Biochemist: A glutamate juts from a loop of GhoS, the endoribonuclease antitoxin of a type V toxin-antitoxin system in Pluralibacter, and faces the CDR3 loop of a nanobody.

The target is: MRHKHLGVFIITFAYPEALNEVHDKLTPLLLQYHFATVVADGHGVARPLPKDTWAIASFMSLSELTVFIKKIITIIPNFQPEIRVMTRDDYFSQAFSSQA

The starting nanobody is: DVQLVESGGGLVQPGGSLRLSCAASGFTFSTYRMGWFRQAPGKEREFIGAISYNGDVTYYAVSEKGRFTISRDNSKNTLYLQMNSLRPEDTAVYYCAAASVRSTGFTSPSRYNYWGQGTLVTVSS

Modelled complex:
């Protein structure tokens, strides 16, 4: 017996600053696929995400979601970003490891 | 404590090769983007290249493509820079740098959270 679990994931895109124009193409694409720029943290507080950081709720695994994202961004020519997909909990737990 | 320590610098003749290493400690190396920069006397720190946290993607400054290769070994917490066909203008202090998952650009020094102290490479007859 298998249970599908809805997860909340944070995705970061990193690419050379010289590709600023990519942001203008990436944003509407990700919005079309229901990625969001705001996410509730582990305490239910809405947190705006930084530039090129997105959230999505999905039943996909981390690896499935990564493959999906790689597919949809192929519409943007000559764009090969570093893509990092992580759980919401992992994303927010890293904030305290580099701060006082 | 976060620590990045470069090694492998030295004196080499033009046309020679060097392999630089950057040993990391004090953070989860496999979750950080790594970059190499260099700084010649009287110049700004110059981007050489970067490698994604898992090694899937590498980027190189246009001028360095084909001569330099960036790699990483996440099991050894080590970043590498293989430099071939070295020229006198490659003489500089070479720095490794680490950028957290929250940083999305990587060609400017301001995008990196942690820096090594540098290793001197001198290319001279």

How do they meet?

Structural biologist: All the structures and effects here come from computation, not from experiment. Numbering runs sequentially along each chain, without an antibody scheme. That glutamate is Glu17, and the nanobody's CDR3 lies along the target from Phe13 to Glu17. CDR1 and CDR2 meet a target strand carrying Glu82 and Arg84.

Biochemist: With that nanobody as the parent sequence, what does glutamine in place of Val101 do?

Structural biologist: Predicted binding is about the same. This CDR3 valine rests against the target's Arg84. Glutamine keeps that contact and adds hydrogen bonds to Arg84 and Gln94, which perhaps only repay the cost of shedding water. The parent keeps valine.

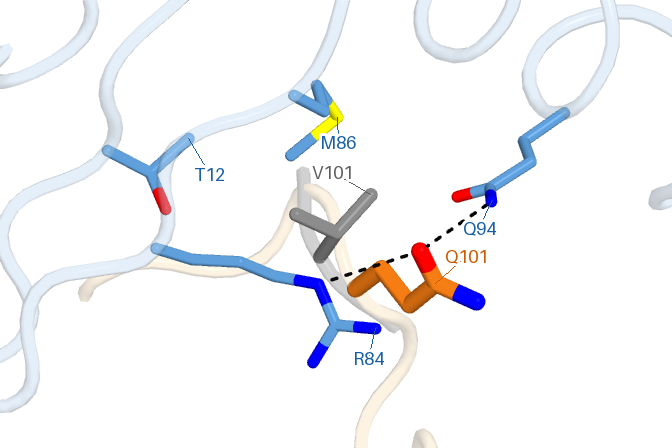
Glutamine (orange) in place of Val101 (gray), with target Thr12, Arg84, Met86 and Gln94 in blue. The close-ups each come from a single predicted structure, whose polar contacts are dashed; some don't hold up in repeat predictions, and the text doesn't count them.

Biochemist: What about valine in place of Tyr59, with proline in place of Arg111?

Structural biologist: Predicted affinity is far lower. In the parent, CDR2's Tyr59 lies against target Pro16 and hydrogen-bonds to the Gln80 backbone, while CDR3's Arg111 forms a salt bridge with target Glu17. This design cannot be placed reliably, and either swap could be responsible.

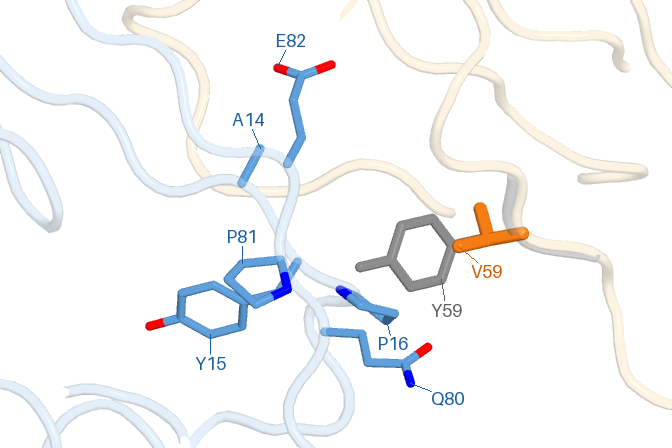
Valine in place of Tyr59, overlaid on the parent's pose near target Pro16 and Gln80.

Biochemist: And aspartate in place of Tyr53?

Structural biologist: Computed binding goes down. This CDR2 tyrosine lies across the target's Glu82 and Arg84, with its backbone bonded to Glu82. The new arrangement is uncertain, but aspartate probably offers too little surface and puts like charges together.

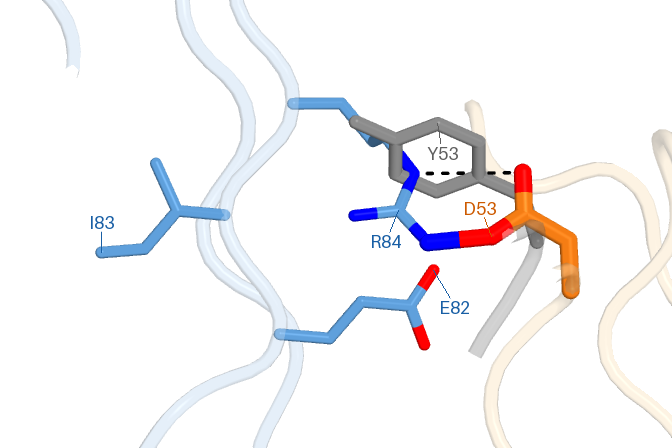
Aspartate in place of Tyr53, beside target Glu82, Ile83 and Arg84.

Biochemist: How does proline in place of Phe106 fare?

Structural biologist: Predicted binding is much weaker. The CDR3 phenylalanine covers target Ala14, Tyr15 and Pro16, and its backbone hydrogen-bonds to Glu17. No dependable structure emerges for the design. Proline has a short reach and no amide hydrogen, so it may undo both interactions.

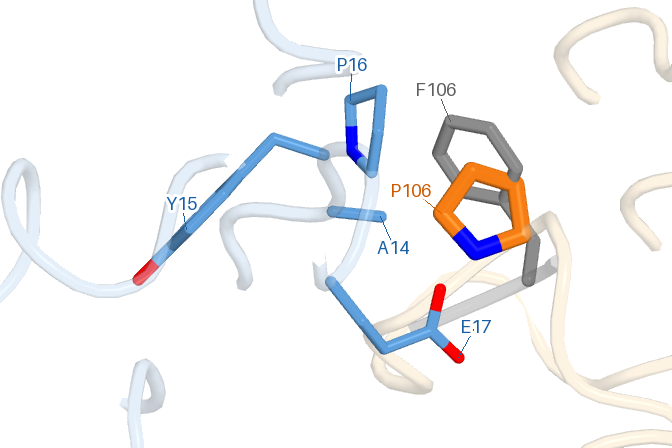
Proline in place of Phe106, overlaid on the parent's pose along target Ala14 to Glu17.

Biochemist: In CDR1, what about asparagine in place of Arg33?

Structural biologist: Computed binding drops sharply. Arginine forms a salt bridge with the target's Glu82, which a short, neutral side chain cannot reproduce. That loss is the likely cause, though the new contacts are unclear.

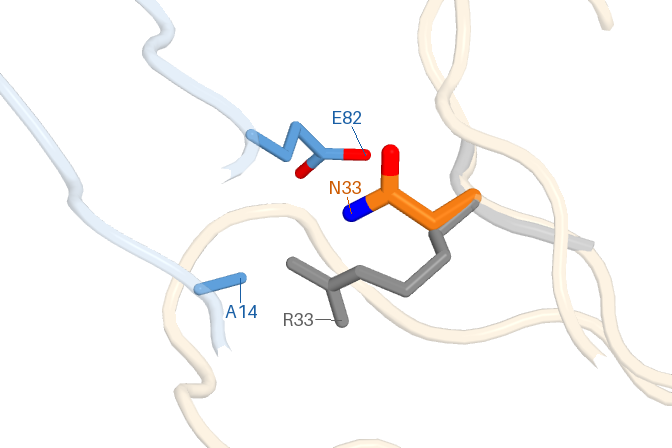
Asparagine in place of Arg33, overlaid on the parent's pose near target Ala14 and Glu82.

Biochemist: And leucine in place of Arg111?

Structural biologist: Predicted affinity hardly moves, and the parent stays. The salt bridge to target Glu17 gives way to a glancing contact, so it seems dispensable. The earlier paired design therefore probably suffers from the proline itself, the loss of the binder's Tyr59, or both.

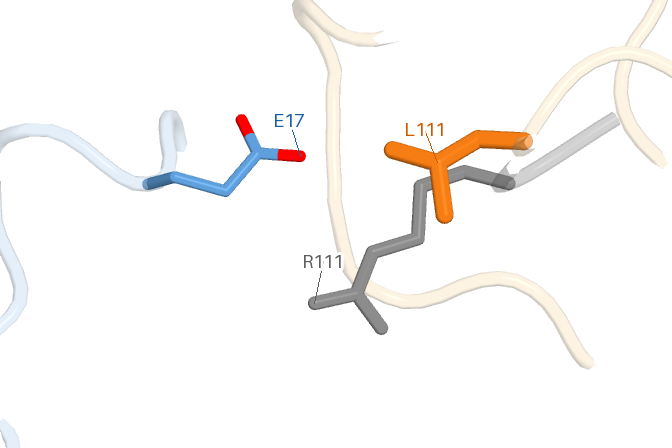
Leucine in place of Arg111, near target Glu17.

Biochemist: What happens with valine in place of Ser103 and aspartate in place of Thr104?

Structural biologist: Predicted binding is weaker. In the parent's CDR3, Ser103 only grazes target Ala14, while Thr104 sits against Phe13 and Asp52 and pairs backbone to backbone with Tyr15. Target Asp52 might repel the new aspartate, but the geometry is uncertain and the swaps cannot be separated.

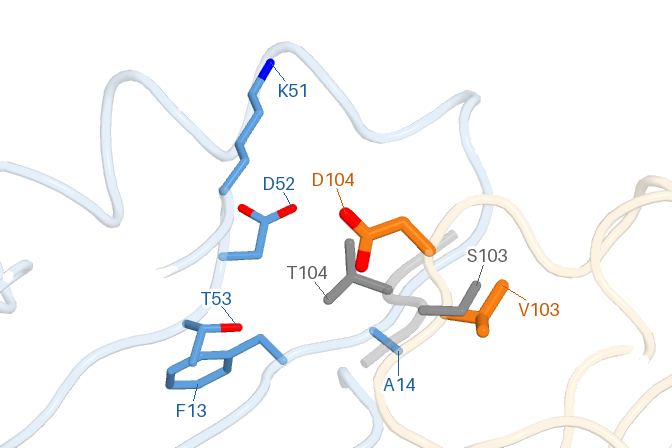
Valine in place of Ser103 and aspartate in place of Thr104, near target Phe13, Ala14 and Asp52.

Biochemist: What about tryptophan in place of Tyr53?

Structural biologist: Computed binding holds about level, so tyrosine stays. Tryptophan also covers target Glu82 and Arg84, suggesting that either aromatic ring serves. It gains a hydrogen bond to the target's Ile83 backbone, while the backbone bonds from binder position 53 to Glu82 and from binder Thr31 to Arg84 disappear.

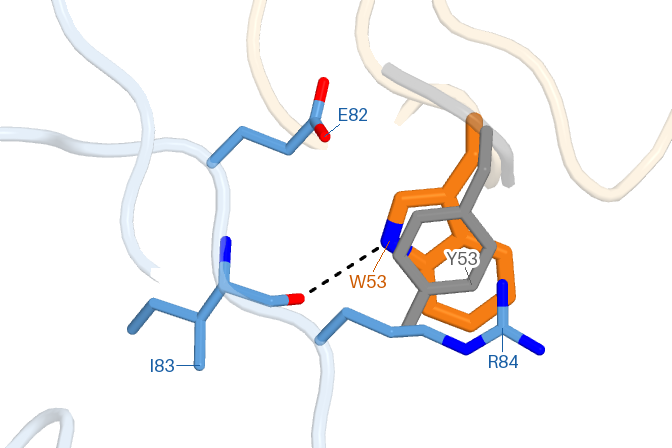
Tryptophan in place of Tyr53, beside target Glu82, Ile83 and Arg84.

Biochemist: And lysine in place of Tyr53?

Structural biologist: Predicted affinity is much lower. Lysine's position is unresolved. It might in principle pair with target Glu82, but Arg84 is close by, and a flexible chain probably cannot replace the flat ring that covers both.

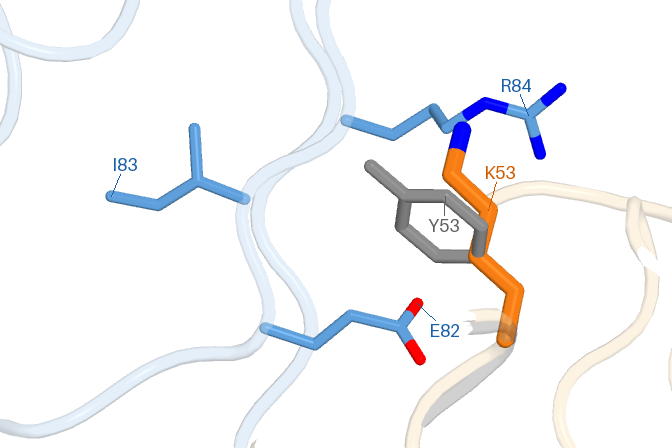
Lysine in place of Tyr53, overlaid on the parent's pose near target Glu82 and Arg84.

Biochemist: Suppose tryptophan in place of Tyr53 comes with proline in place of Ser108?

Structural biologist: Computed binding goes down steeply. The parent's Ser108, in CDR3, bonds through its backbone to target Glu17, whereas this design has no trustworthy placement. Since tryptophan alone is tolerated, suspicion falls on proline, which may distort the loop or crowd the glutamate.

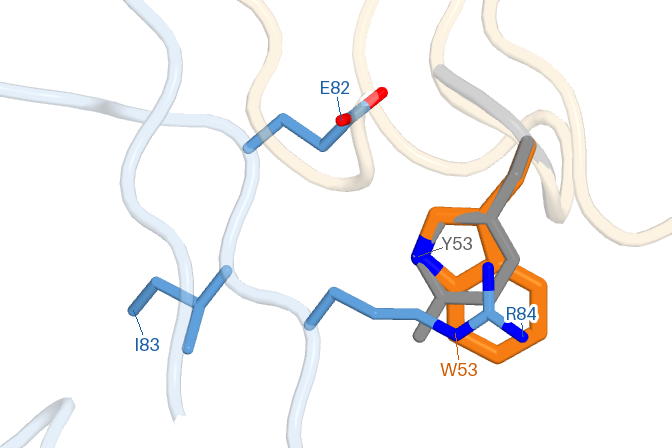
Tryptophan in place of Tyr53 in the paired design, overlaid on the parent's pose near target Glu82 and Arg84.

Biochemist: What of tyrosine in place of Ser52, with valine in place of Tyr59?

Structural biologist: Predicted binding is far weaker. CDR2's small Ser52 sits against target Glu82, where tyrosine may not fit, and valine cannot make the tyrosine hydroxyl's bond to the target's Gln80 backbone. The new contacts are unknown. Both designs with Val59 fare badly, but each carries another swap.

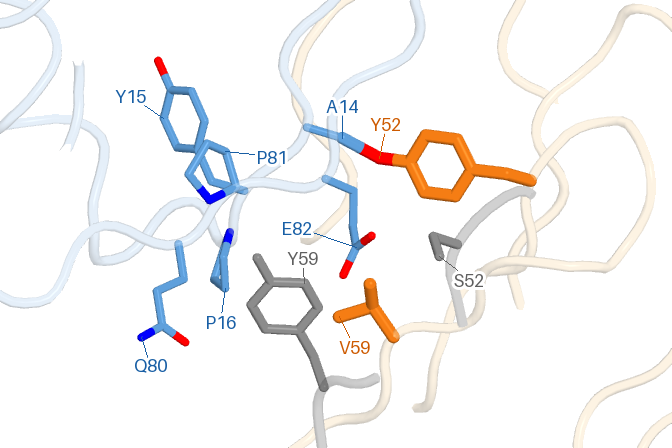
Tyrosine in place of Ser52 and valine in place of Tyr59, near target Pro16, Gln80 and Glu82.

Biochemist: And alanine in place of Gly105?

Structural biologist: Predicted affinity is essentially unchanged, and glycine stays. This CDR3 glycine skims target Tyr15 and Glu17, while alanine makes no lasting contact. Binder Val101 gains a backbone bond to target Thr12, but binder Thr31, Phe106 and Arg111 lose their links to Arg84, Pro16 and Glu17, respectively. The contacts don't explain why that costs nothing.

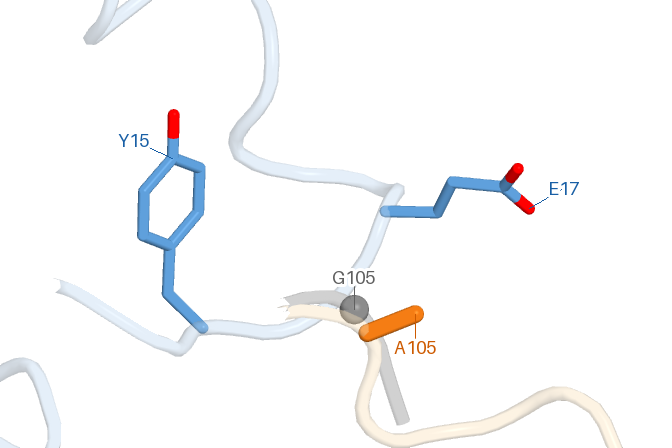
Alanine in place of Gly105, near target Tyr15 and Glu17.

Biochemist: How about glutamine in place of Val57?

Structural biologist: Predicted binding is stronger, and this becomes the parent sequence. Either residue at this CDR2 position only brushes target Gln80 and Pro81, so the benefit may be indirect. Binder Tyr59 gains a hydrogen bond to the target's Glu82 backbone, and binder Val101 settles against target Thr12.

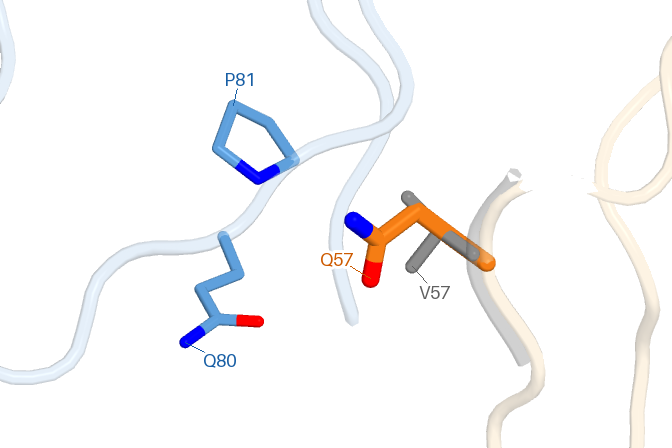
Glutamine in place of Val57, near target Gln80 and Pro81.

Biochemist: On that parent, what does leucine in place of Arg102 do?

Structural biologist: Computed binding stays much the same, so arginine remains. Both side chains reach from CDR3 to the target's Tyr91 and Ala95, suggesting that charge matters little there. Binder Gln57 and Val101 gain hydrogen bonds, Tyr53 and Ser108 lose theirs, and packing against target Thr12 shifts from binder Val101 to Thr104.

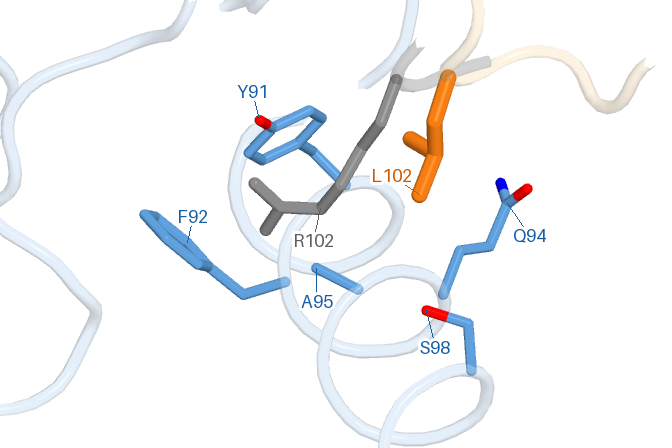
Leucine in place of Arg102, near target Tyr91 and Ala95.

Biochemist: And methionine in place of Phe106?

Structural biologist: Predicted affinity is much higher, and the swap joins Gln57 in the parent sequence. Methionine covers the same target residues, Ala14, Tyr15 and Pro16, and keeps the backbone bond to Glu17, while binder Ser108 loses its own. Those contacts don't explain the gain. A flexible, nonpolar chain may simply fit this stretch better than a rigid ring.

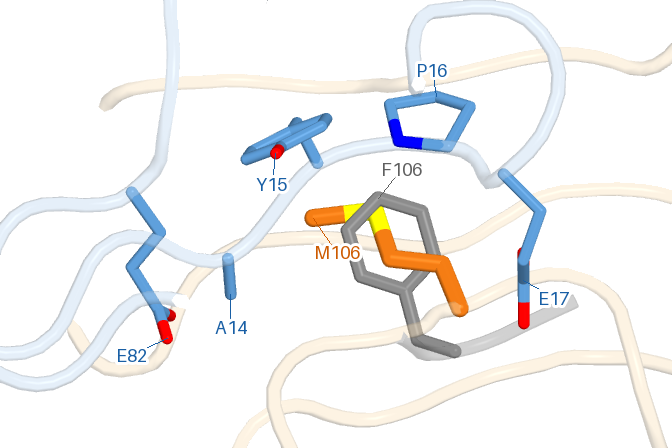
Methionine in place of Phe106, with target Ala14 to Glu17 and Glu82.

Biochemist: What about asparagine in place of Gly105?

Structural biologist: Computed binding goes down, so glycine is kept. Where glycine hardly meets target Glu17, asparagine presses against it and forms a hydrogen bond. However, Glu17 loses its bonds to the backbone of binder Met106 and Thr107, and its salt bridge with Arg111. Asparagine seems to displace better partners, despite new contacts from binder Val101 and Arg102.

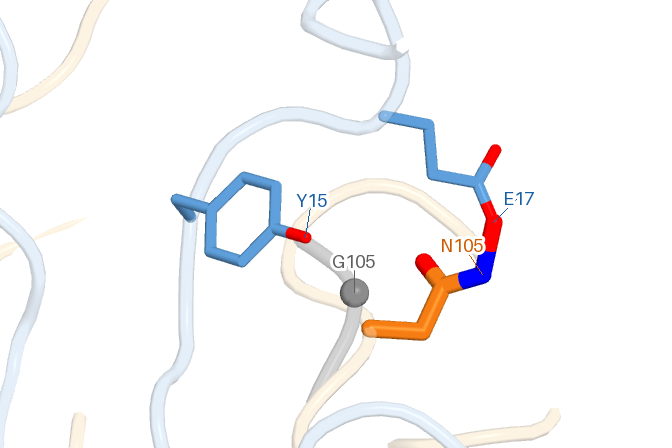
Asparagine in place of Gly105, near target Tyr15 and Glu17.

Biochemist: And leucine in place of Gln57, with glutamine in place of Val101?

Structural biologist: Predicted binding is stronger, and both swaps are kept. Leucine rests on target Gln80, as its predecessor does. Valine touches target Thr12, Arg84 and Met86, whereas Gln101 lies against the latter two and hydrogen-bonds to Arg84 and, through its backbone, Thr12. Binder Thr104 loses its backbone pairing with target Tyr15. Gln101 alone is neutral in the starting sequence, but this parent differs, so neither swap can take sole credit.

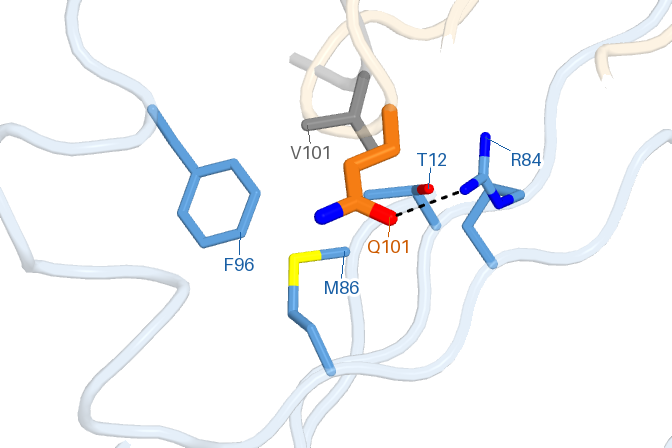
Glutamine in place of Val101, near target Thr12, Arg84, Met86 and Phe96.

Biochemist: Which design comes out best overall?

Structural biologist: That one, carrying Leu57, Gln101 and Met106. Its predicted affinity is far higher than the starting nanobody's, and its interface is modelled with confidence.

Its sequence is: DVQLVESGGGLVQPGGSLRLSCAASGFTFSTYRMGWFRQAPGKEREFIGAISYNGDLTYYAVSEKGRFTISRDNSKNTLYLQMNSLRPEDTAVYYCAAASQRSTGMTSPSRYNYWGQGTLVTVSS

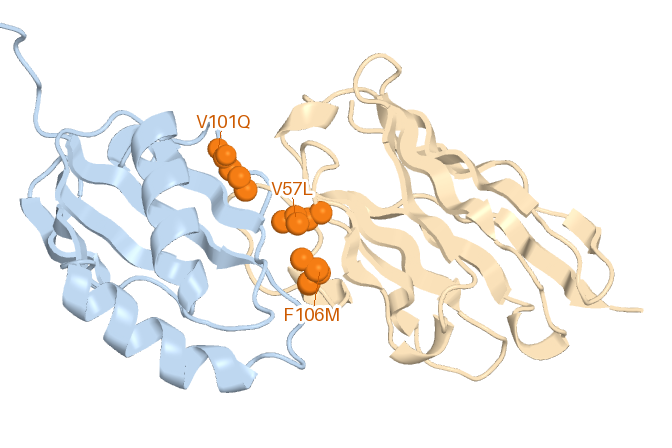
The final complex, with the target pale blue, the binder pale orange and the side chains that differ from the start as orange spheres.

Biochemist: So what does this target want from a binder?

Structural biologist: Around the target's Glu82 and Arg84, the predictions favor arginine at binder position 33 and an aromatic ring at 53. Keeping a small residue at 52 and tyrosine at 59 looks prudent, though that evidence comes from paired swaps, as does the support for Leu57 and Gln101.

Along the target's Ala14 to Glu17, they favor a nonpolar side chain at binder position 106, with methionine well ahead of phenylalanine. A small residue at 105 appears to leave Glu17 free to meet the binder's backbone at 106 and 107. The arginines at 102 and 111 seem less important, since each tolerates leucine.

The predictions argue against proline in this stretch of CDR3, aspartate or lysine at 53, asparagine at 33 or 105, and possibly an acid at 104. They also suggest judging any new hydrogen bond by what it displaces.